# Replacements in a nanobody directed at a Pcc1-like subunit

The nanobody covered a largely helical surface of the KEOPS complex Pcc1-like subunit from a Candidatus Bathyarchaeota archaeon. This surface combined aliphatic and aromatic side chains with polar and charged ones.

Target sequence: MSTKELRKITVEIPFKNEDTALIIYKSILPEITNKKSRRNQVKAKIKNNKIILAFYSRKTTMIRALCNSYIRWILSIVKVLEVLSQ

Starting nanobody (VHH): EVQLVESGGGLVQAGGSLRLSCAASGSISSTFIEGWYRQAPGKQRVVVASIFRSGVTAYSNSVKGRFTISRDNAKNTVYLQMNSLKPEDTAVYYCWLQDLSSGDYWGQGTQVTVSS

The two are predicted to dock like this:
């Protein structure tokens, strides 16, 4: 009945500078820490100008959905920050 | 589904102040970024202020020091305090919310007119 094989995808996202990476990291961190699912996990760390995301799930379709949601959201933040730097 | 309703626009003389409000209602699974855009006559809609989930705020150079974005979590409302208004601030102001799960939502806009 139960197969406990967790699948993992790791994504490294470089940003223009450390300030941009930090703003984005601080923006996503509350979602990661406050909406933790026992079946689906998103972990994040920041190193210099990079954010490293790891996605865990038993289902590949769920990993794709999680990854797409976070990447779409991060791109929206980047777009806002680019406009506001003008 | 999320609905955003702006209020607080109007006519004001240069140097004056206005406070815009944006009340959010409906099902929001998460609120990660909110902001105010404006569209002046004949121009593109551009973001002027944003508030991130972390509490960090960011402003366009044209409004920095004059405008302040804030939110009241109990009322699910975002505010834009606009001080030292200039005729160049004349525009329709839209509130905007991006939810992680469901994408972008926009208010219908509130007119701000600054007379010289």
């Amino acid at each position: 009945m139960s197969t406990k094989e967790l699948r993992k995808i790791t994504v490294e996202i470089p940003f223009k500078n450390e300030d941009t990476a930090l703003i984005i990291y601080k923006s996503i961190l509350p979602e990661i820490t406050n909406k933790k699912s026992r079946r689906n996990q998103v972990k994040a760390k920041i190193k210099n100008n990079k954010i490293i995301l790891a996605f865990y799930s038993r289902k590949t379709t769920m990993i794709r959905a999680l990854c797409n949601s976070y990447i779409r959201w991060i791109l929206s933040i980047v777009k806002v920050l680019e406009v506001l730097s003008q | 589904e999320v609905q955003l309703v702006e209020s607080g626009g109007g006519l004001v003389q240069a140097g004056g102040s206005l406070r815009l409000s944006c009340a959010a209602s409906g099902s929001i699974s998460s609120t990660f970024i909110e902001g105010w855009y404006r569209q002046a006559p004949g121009k593109q809609r551009v973001v002027v202020a944003s508030i991130f989930r972390s509490g960090v705020t960011a402003y366009s150079n044209s409004v920095k020091g004059r405008f302040t974005i804030s939110r009241d979590n109990a009322k699910n409302t975002v505010y834009l305090q606009m001080n030292s208004l200039k005729p160049e601030d004349t525009a329709v102001y839209y509130c905007w919310l991006q939810d992680l799960s469901s994408g972008d939502y926009w208010g219908q806009g509130t007119q701000v007119t600054v007379s010289s």

All structures and binding effects described here were computed, and none was measured. Residues are numbered sequentially along each chain, without an antibody numbering scheme. Each mutant was built on, and compared with, the best design so far.

## 1. F32R/Q98K/L100T

In the starting nanobody, Phe32 of CDR1 lay against target Trp73. In CDR3, Gln98 hydrogen-bonded to target Ser76, while Leu100 touched target Glu31, Ser69, Tyr70 and Trp73 and made a backbone hydrogen bond to Arg72. The three replacements were predicted to diminish binding. No reliable complex emerged, possibly because less nonpolar surface remained to cover the tryptophan.

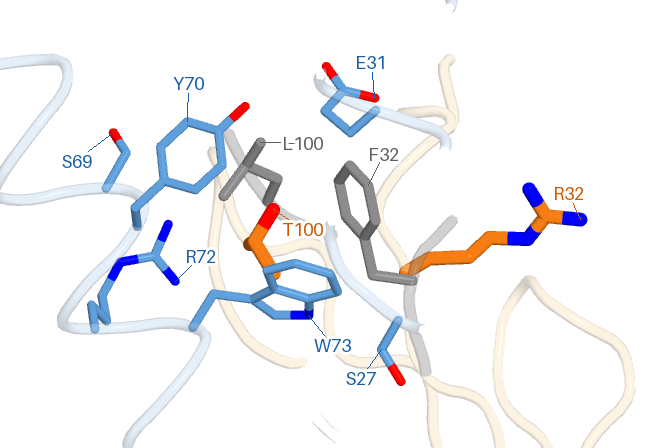
L100T and F32R near target Glu31, Arg72 and Trp73, with old side chains in gray, new ones in orange and target residues in blue. The close-ups each come from a single predicted structure, whose polar contacts are dashed; the text counts only contacts that most of the models share.

## 2. F32L/S54D/L100R

This mutant changed the same two neighbors of target Trp73, along with CDR2 Ser54, which touched target Lys26. Predicted affinity was lower. The nanobody's placement was uncertain, so the effects of the three replacements could not be separated.

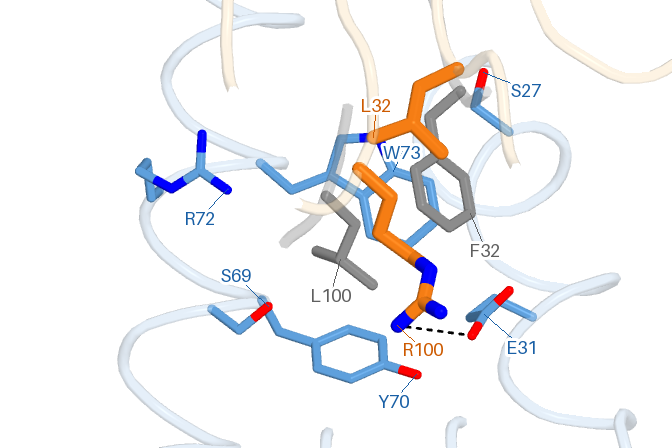
L100R and F32L beside target Glu31, Tyr70 and Trp73.

## 3. S29D/F52K

Ser29 of CDR1 had no persistent partner, whereas Phe52 of CDR2 sat on target Ile23, Ile77 and Leu81. The predicted effect was negative, and no dependable pose was found. Burying a charged lysine among aliphatic side chains would be costly, although the aspartate may also have contributed.

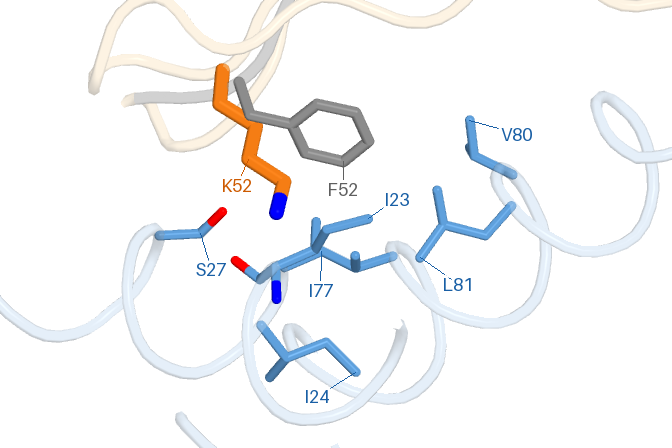
F52K among target Ile23, Ile77 and Leu81.

## 4. S29F/F32Y/A58L

Larger side chains replaced nanobody Ser29, which lacked a steady contact, Phe32, which touched target Trp73, and CDR2 Ala58, which grazed target Leu84. Together they were predicted to diminish binding. Crowding was one possibility, but the pose was too uncertain to locate any clash.

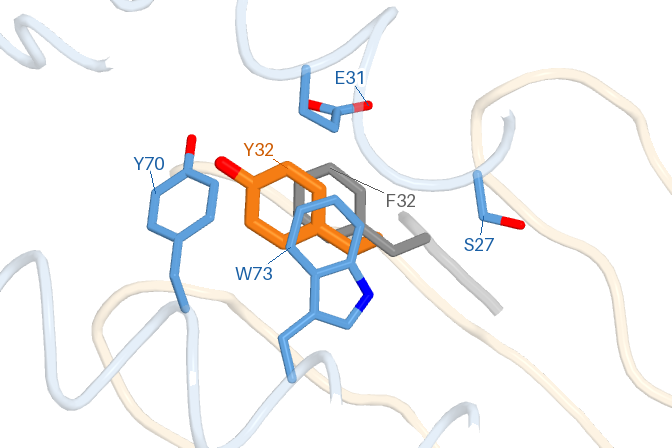
F32Y near target Ser27, Glu31 and Trp73.

## 5. S29D/R53H/L100D

Alongside the change at nanobody Ser29, this mutant replaced CDR2 Arg53, which touched target Pro30 and formed a salt bridge with Glu31, and Leu100, another neighbor of that glutamate. Predicted affinity fell, with no well-defined complex. Removing a positive charge and adding negative ones probably suited the acidic target residue poorly.

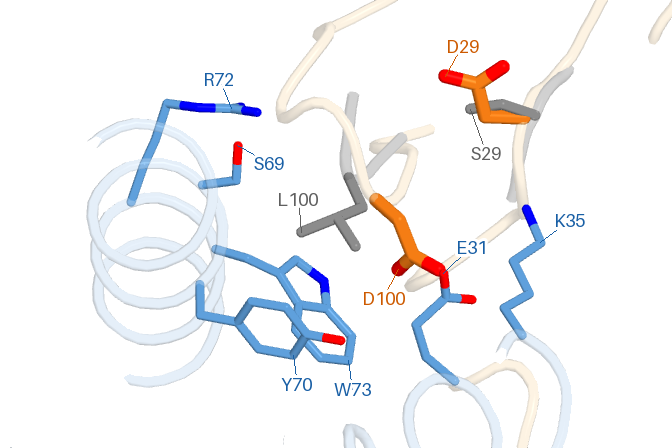
L100D and S29D with target Glu31, Lys35 and Trp73.

## 6. I33R/S50L

Ile33 of CDR1 rested on target Ile77, and Ser50 of CDR2 only brushed target Val80 and Leu84. Predicted affinity was essentially unchanged.

Arg33 reached target Trp73, Ser76 and Ile77, hydrogen-bonding to the serine, and Leu50 packed against Val80 and Leu84. Among other shifts, nanobody Phe52 lost target Leu81 and nanobody Trp96 lost target Val80. Gains and losses may have cancelled, and neither replacement was kept.

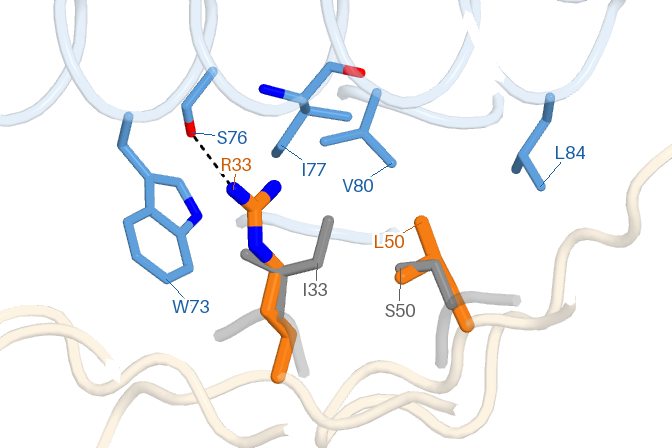
I33R and S50L facing target Trp73, Ser76, Val80 and Leu84.

## 7. F52Y

This replacement added a hydroxyl to nanobody Phe52, the ring lying on target Ile23, Ile77 and Leu81. It was predicted to diminish binding, and the mutant could not be placed reliably. The greasy patch probably offered the hydroxyl neither room nor a hydrogen-bond partner.

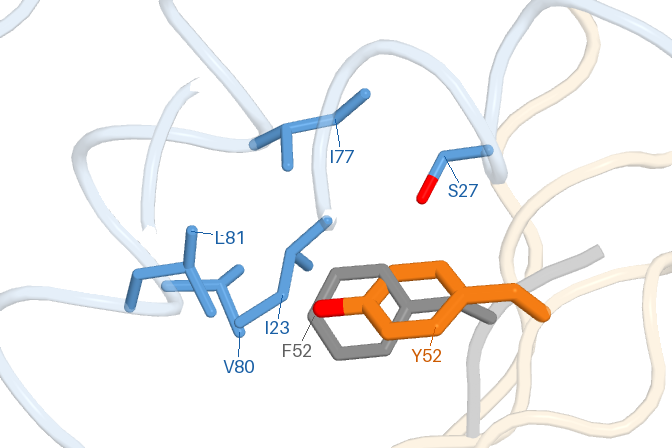
F52Y beside target Ile23, Ile77, Val80 and Leu81.

## 8. A58Y

Nanobody Ala58, in marginal contact with target Leu84, became tyrosine. The predicted effect was negative. No trustworthy pose resulted, as with the mutant carrying leucine here, suggesting limited space at this position.

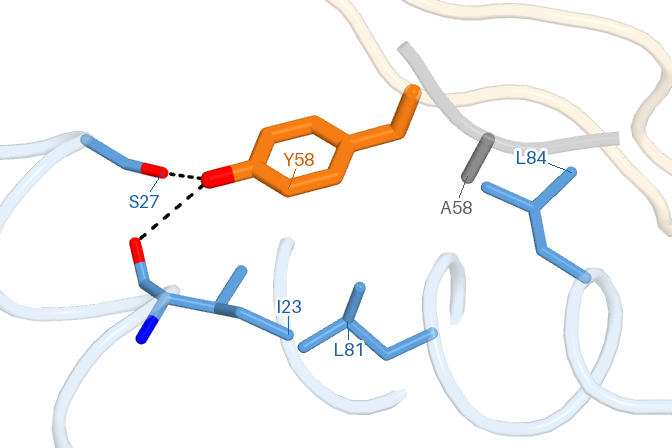
A58Y near target Leu81 and Leu84.

## 9. I33L/S50R/F52I

Nanobody Ile33, Ser50 and Phe52 all faced the target's aliphatic patch, touching Ile77, skimming Val80 and Leu84, and covering Ile23, Ile77 and Leu81, respectively. Predicted affinity was lower, and the binding mode was unresolved. A charge beside the patch, the loss of the ring or the altered branching at position 33 could each have been responsible.

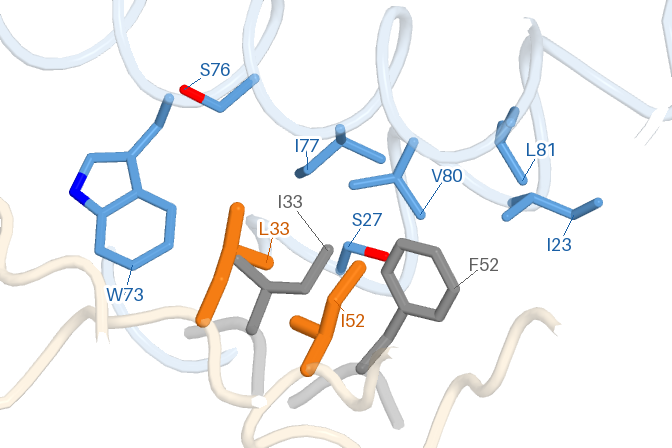
F52I and I33L against target Ile23, Ile77 and Val80.

## 10. S54R

Arginine replaced nanobody Ser54, which had touched target Lys26. The change was predicted to boost binding, and this mutant became the best design so far.

Arg54 lay against target Leu29 and Pro30, so its long side chain probably helped by reaching surface that serine could not. Nearby, nanobody Val56 picked up target Lys26, Ile33 gained target Ser76 and Arg53 gained target Trp73, while Leu100 lost target Glu31.

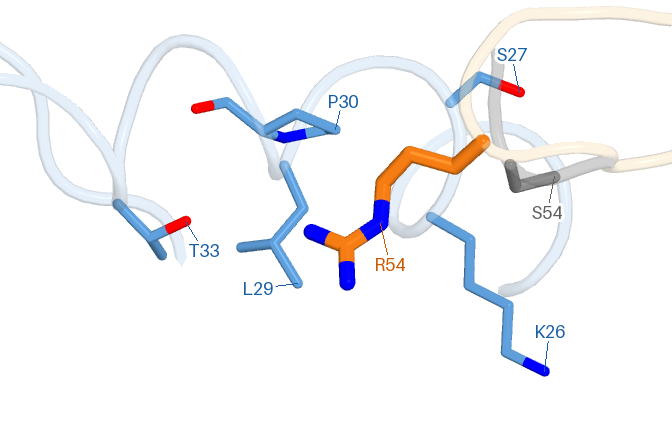
S54R with target Lys26, Leu29 and Pro30.

## 11. F32L/L100R/S102F

In the S54R design, nanobody Leu100 touched target Trp73, while Phe32 and CDR3 Ser102 had no steady partners. Predicted affinity was much higher, and all three replacements were carried forward.

Phe102 packed against target Ser69, Arg72 and Trp73, and Leu32 also met Trp73, but Arg100 made no lasting contact. A phenyl ring can pack against both an indole and an arginine, making Phe102 a plausible contributor, though it was not tested alone. F32L and L100R had fared poorly alongside S54D, which showed how much their setting mattered.

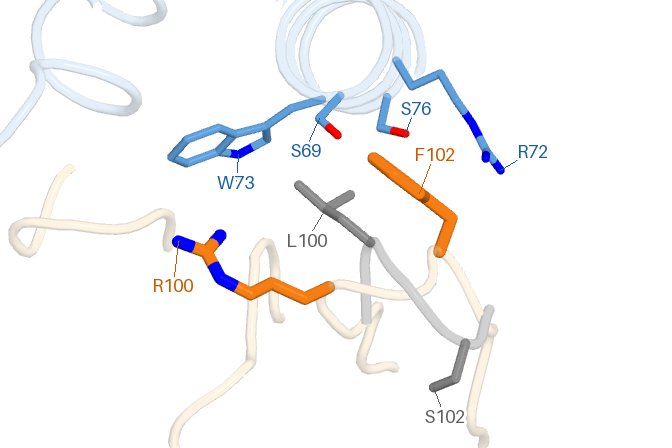
S102F and L100R beside target Ser69, Arg72 and Trp73.

## 12. F52W/F102H

Both nanobody phenylalanines were exchanged for other aromatics. Phe52 now covered target Ile23, Ser27, Ile77, Val80 and Leu81, and Phe102 covered target Ser69, Arg72 and Trp73. The predicted effect was strongly negative, with no credible pose. Tryptophan may have been too bulky for its site, or histidine too polar for the other.

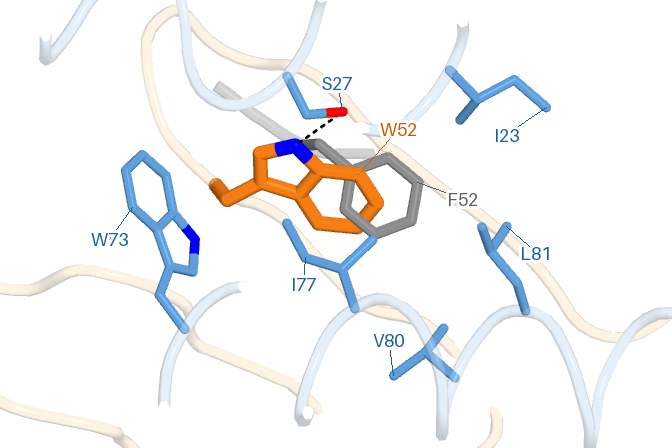
F52W among target Ile23, Ile77, Val80 and Leu81.

## 13. R54D/F102I

Nanobody Arg54 touched target Leu29 and hydrogen-bonded to its backbone, while Phe102 lay by target Arg72 and Trp73. Replacing both was predicted to diminish binding sharply, and no settled complex emerged. Aspartate lacks arginine's reach and hydrogen-bond donors, and isoleucine lacks a flat ring, so either loss could have mattered.

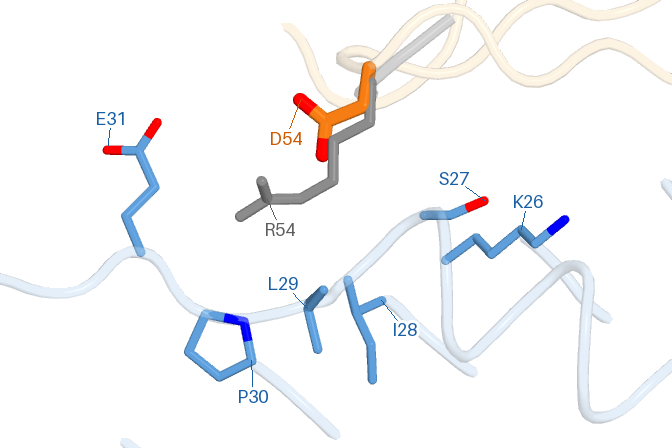
R54D near target Lys26, Leu29 and Pro30.

## 14. S30G/R53G

Glycine replaced CDR1 Ser30, which had no regular contact, and CDR2 Arg53, which by now rested on target Trp73. Predicted affinity rose, and both replacements were retained.

Gly30 still lacked a steady contact, and Gly53 only grazed target Ser27 and Trp73. However, nanobody Leu32 gained a backbone hydrogen bond to Trp73, Arg100 formed a salt bridge with target Glu31, and Val56 reached target Ser27. Nanobody Arg54 lost target Leu29, and Phe52 lost Ser27. Removing side chains may have let the loops settle into a better fit.

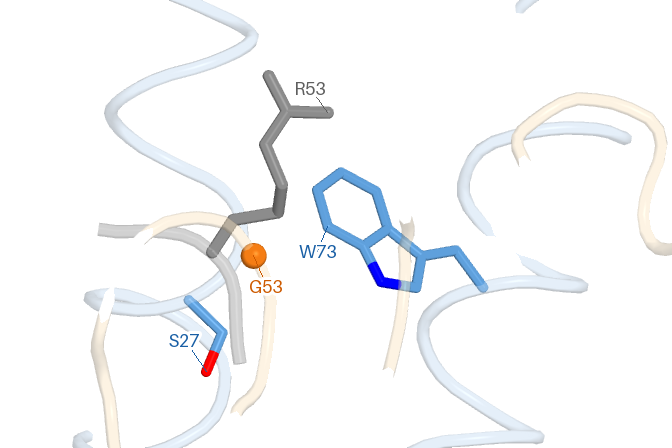
R53G next to target Ser27 and Trp73.

## 15. S50T/Y59L

In CDR2, Ser50 lightly touched target Val80, and Tyr59 lightly touched target Leu84. This mutant's predicted affinity was far lower.

Thr50 packed on Val80 and Leu59 still skimmed Leu84, but nanobody Leu32 lost its hydrogen bond to target Trp73, and framework Val46 lost target Val83. These distant losses suggested that the whole nanobody had shifted.

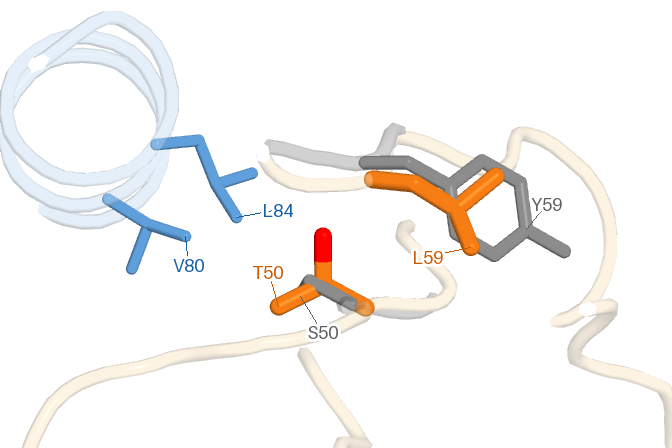
S50T and Y59L with target Val80 and Leu84.

## 16. F52M/Y59F

Nanobody Phe52 spanned target Ile23, Ile77, Val80 and Leu81, while Tyr59 was at the fringe of target Leu84. The predicted effect was large and negative.

Met52 kept only Ile77, and Phe59 remained marginal. The hydrogen bond from nanobody Leu32 disappeared, as did the contacts of framework Val46 with target Val83 and Val47 with target Val80. Flexible methionine probably filled the patch less well, although the tyrosine hydroxyl, missing from the previous mutant too, may also have mattered.

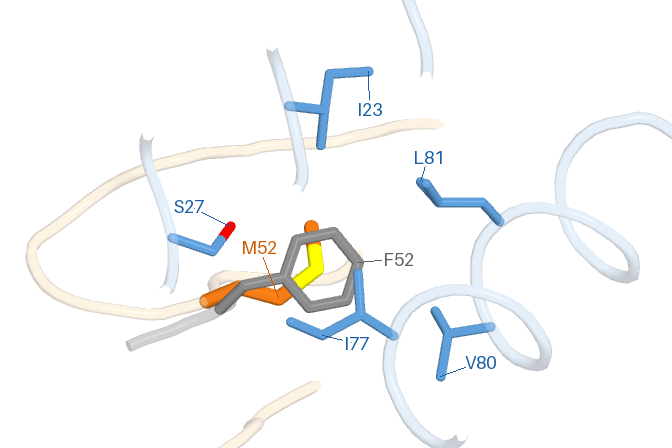
F52M facing target Ile23, Ile77, Val80 and Leu81.

## 17. E34I/Q98L

Glu34 of CDR1 had no stable contact with the target, and Gln98 of CDR3 hydrogen-bonded to target Ser76. The pair of replacements was predicted to boost binding and was kept.

Ile34 made no steady contact either, and Leu98 gave up the hydrogen bond, only brushing Ser76. The contacts did not explain the gain.

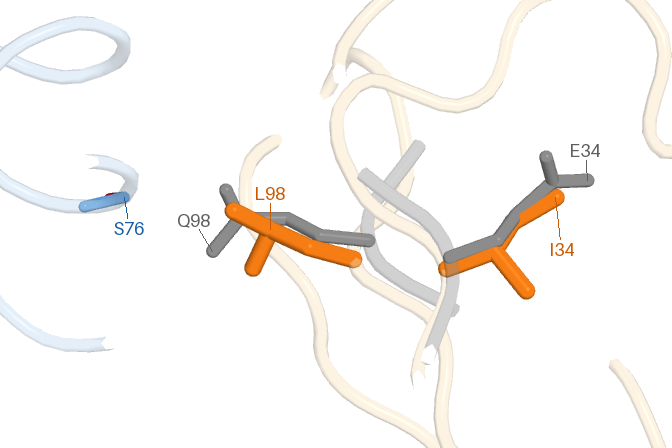
Q98L and E34I near target Ser76.

## What the predictions favored for this target

The best design overall carried S30G/F32L/E34I/R53G/S54R/Q98L/R100 and Phe102, the last two from L100R/S102F. Its predicted affinity was much higher than that of the starting nanobody, and its interface was modelled with confidence.

Final nanobody: EVQLVESGGGLVQAGGSLRLSCAASGSISGTLIIGWYRQAPGKQRVVVASIFGRGVTAYSNSVKGRFTISRDNAKNTVYLQMNSLKPEDTAVYYCWLLDRSFGDYWGQGTQVTVSS

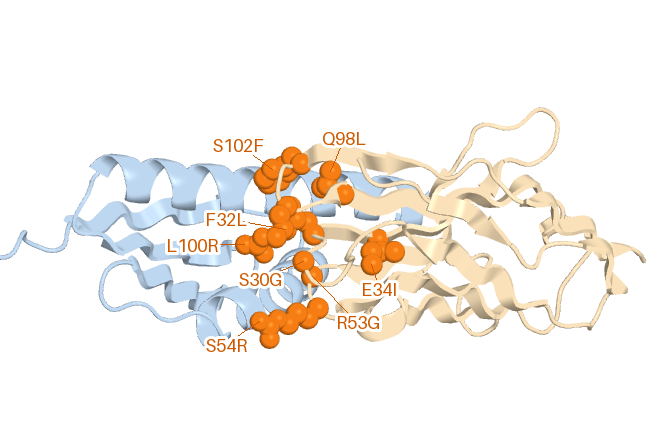
The final complex, with the target in pale blue, the nanobody in pale orange and side chains that differ from the start as orange spheres.

The predictions favored close, nonpolar coverage of the target's aliphatic patch. Nanobody Phe52 covered target Ile23, Ile77, Val80 and Leu81, with Ile33 alongside on Ser76, Ile77 and Val80. Framework Val46, Val47 and Ser60 extended the interface to target Val83 and Leu84. Around target Trp73, the favored arrangement was nanobody Leu32, with its backbone hydrogen bond, and an aromatic Phe102 that also met target Ser69 and Arg72.

Long, basic side chains suited the polar margin, where nanobody Arg54 ended against target Pro30 and Asn34, and Arg100 paired with target Glu31. Nanobody Val56 covered target Lys26 and Ser27. Glycines at nanobody positions 30 and 53 and aliphatic residues at 34 and 98 were favored as pairs, despite little direct contact.

The predictions argued against replacing nanobody Phe52, even with tyrosine, and against bulk at position 58. Mutants that lost Tyr59 or Phe102, or placed aspartate at 54 or 100, also fared worse, although each carried other replacements that may have shared the cost.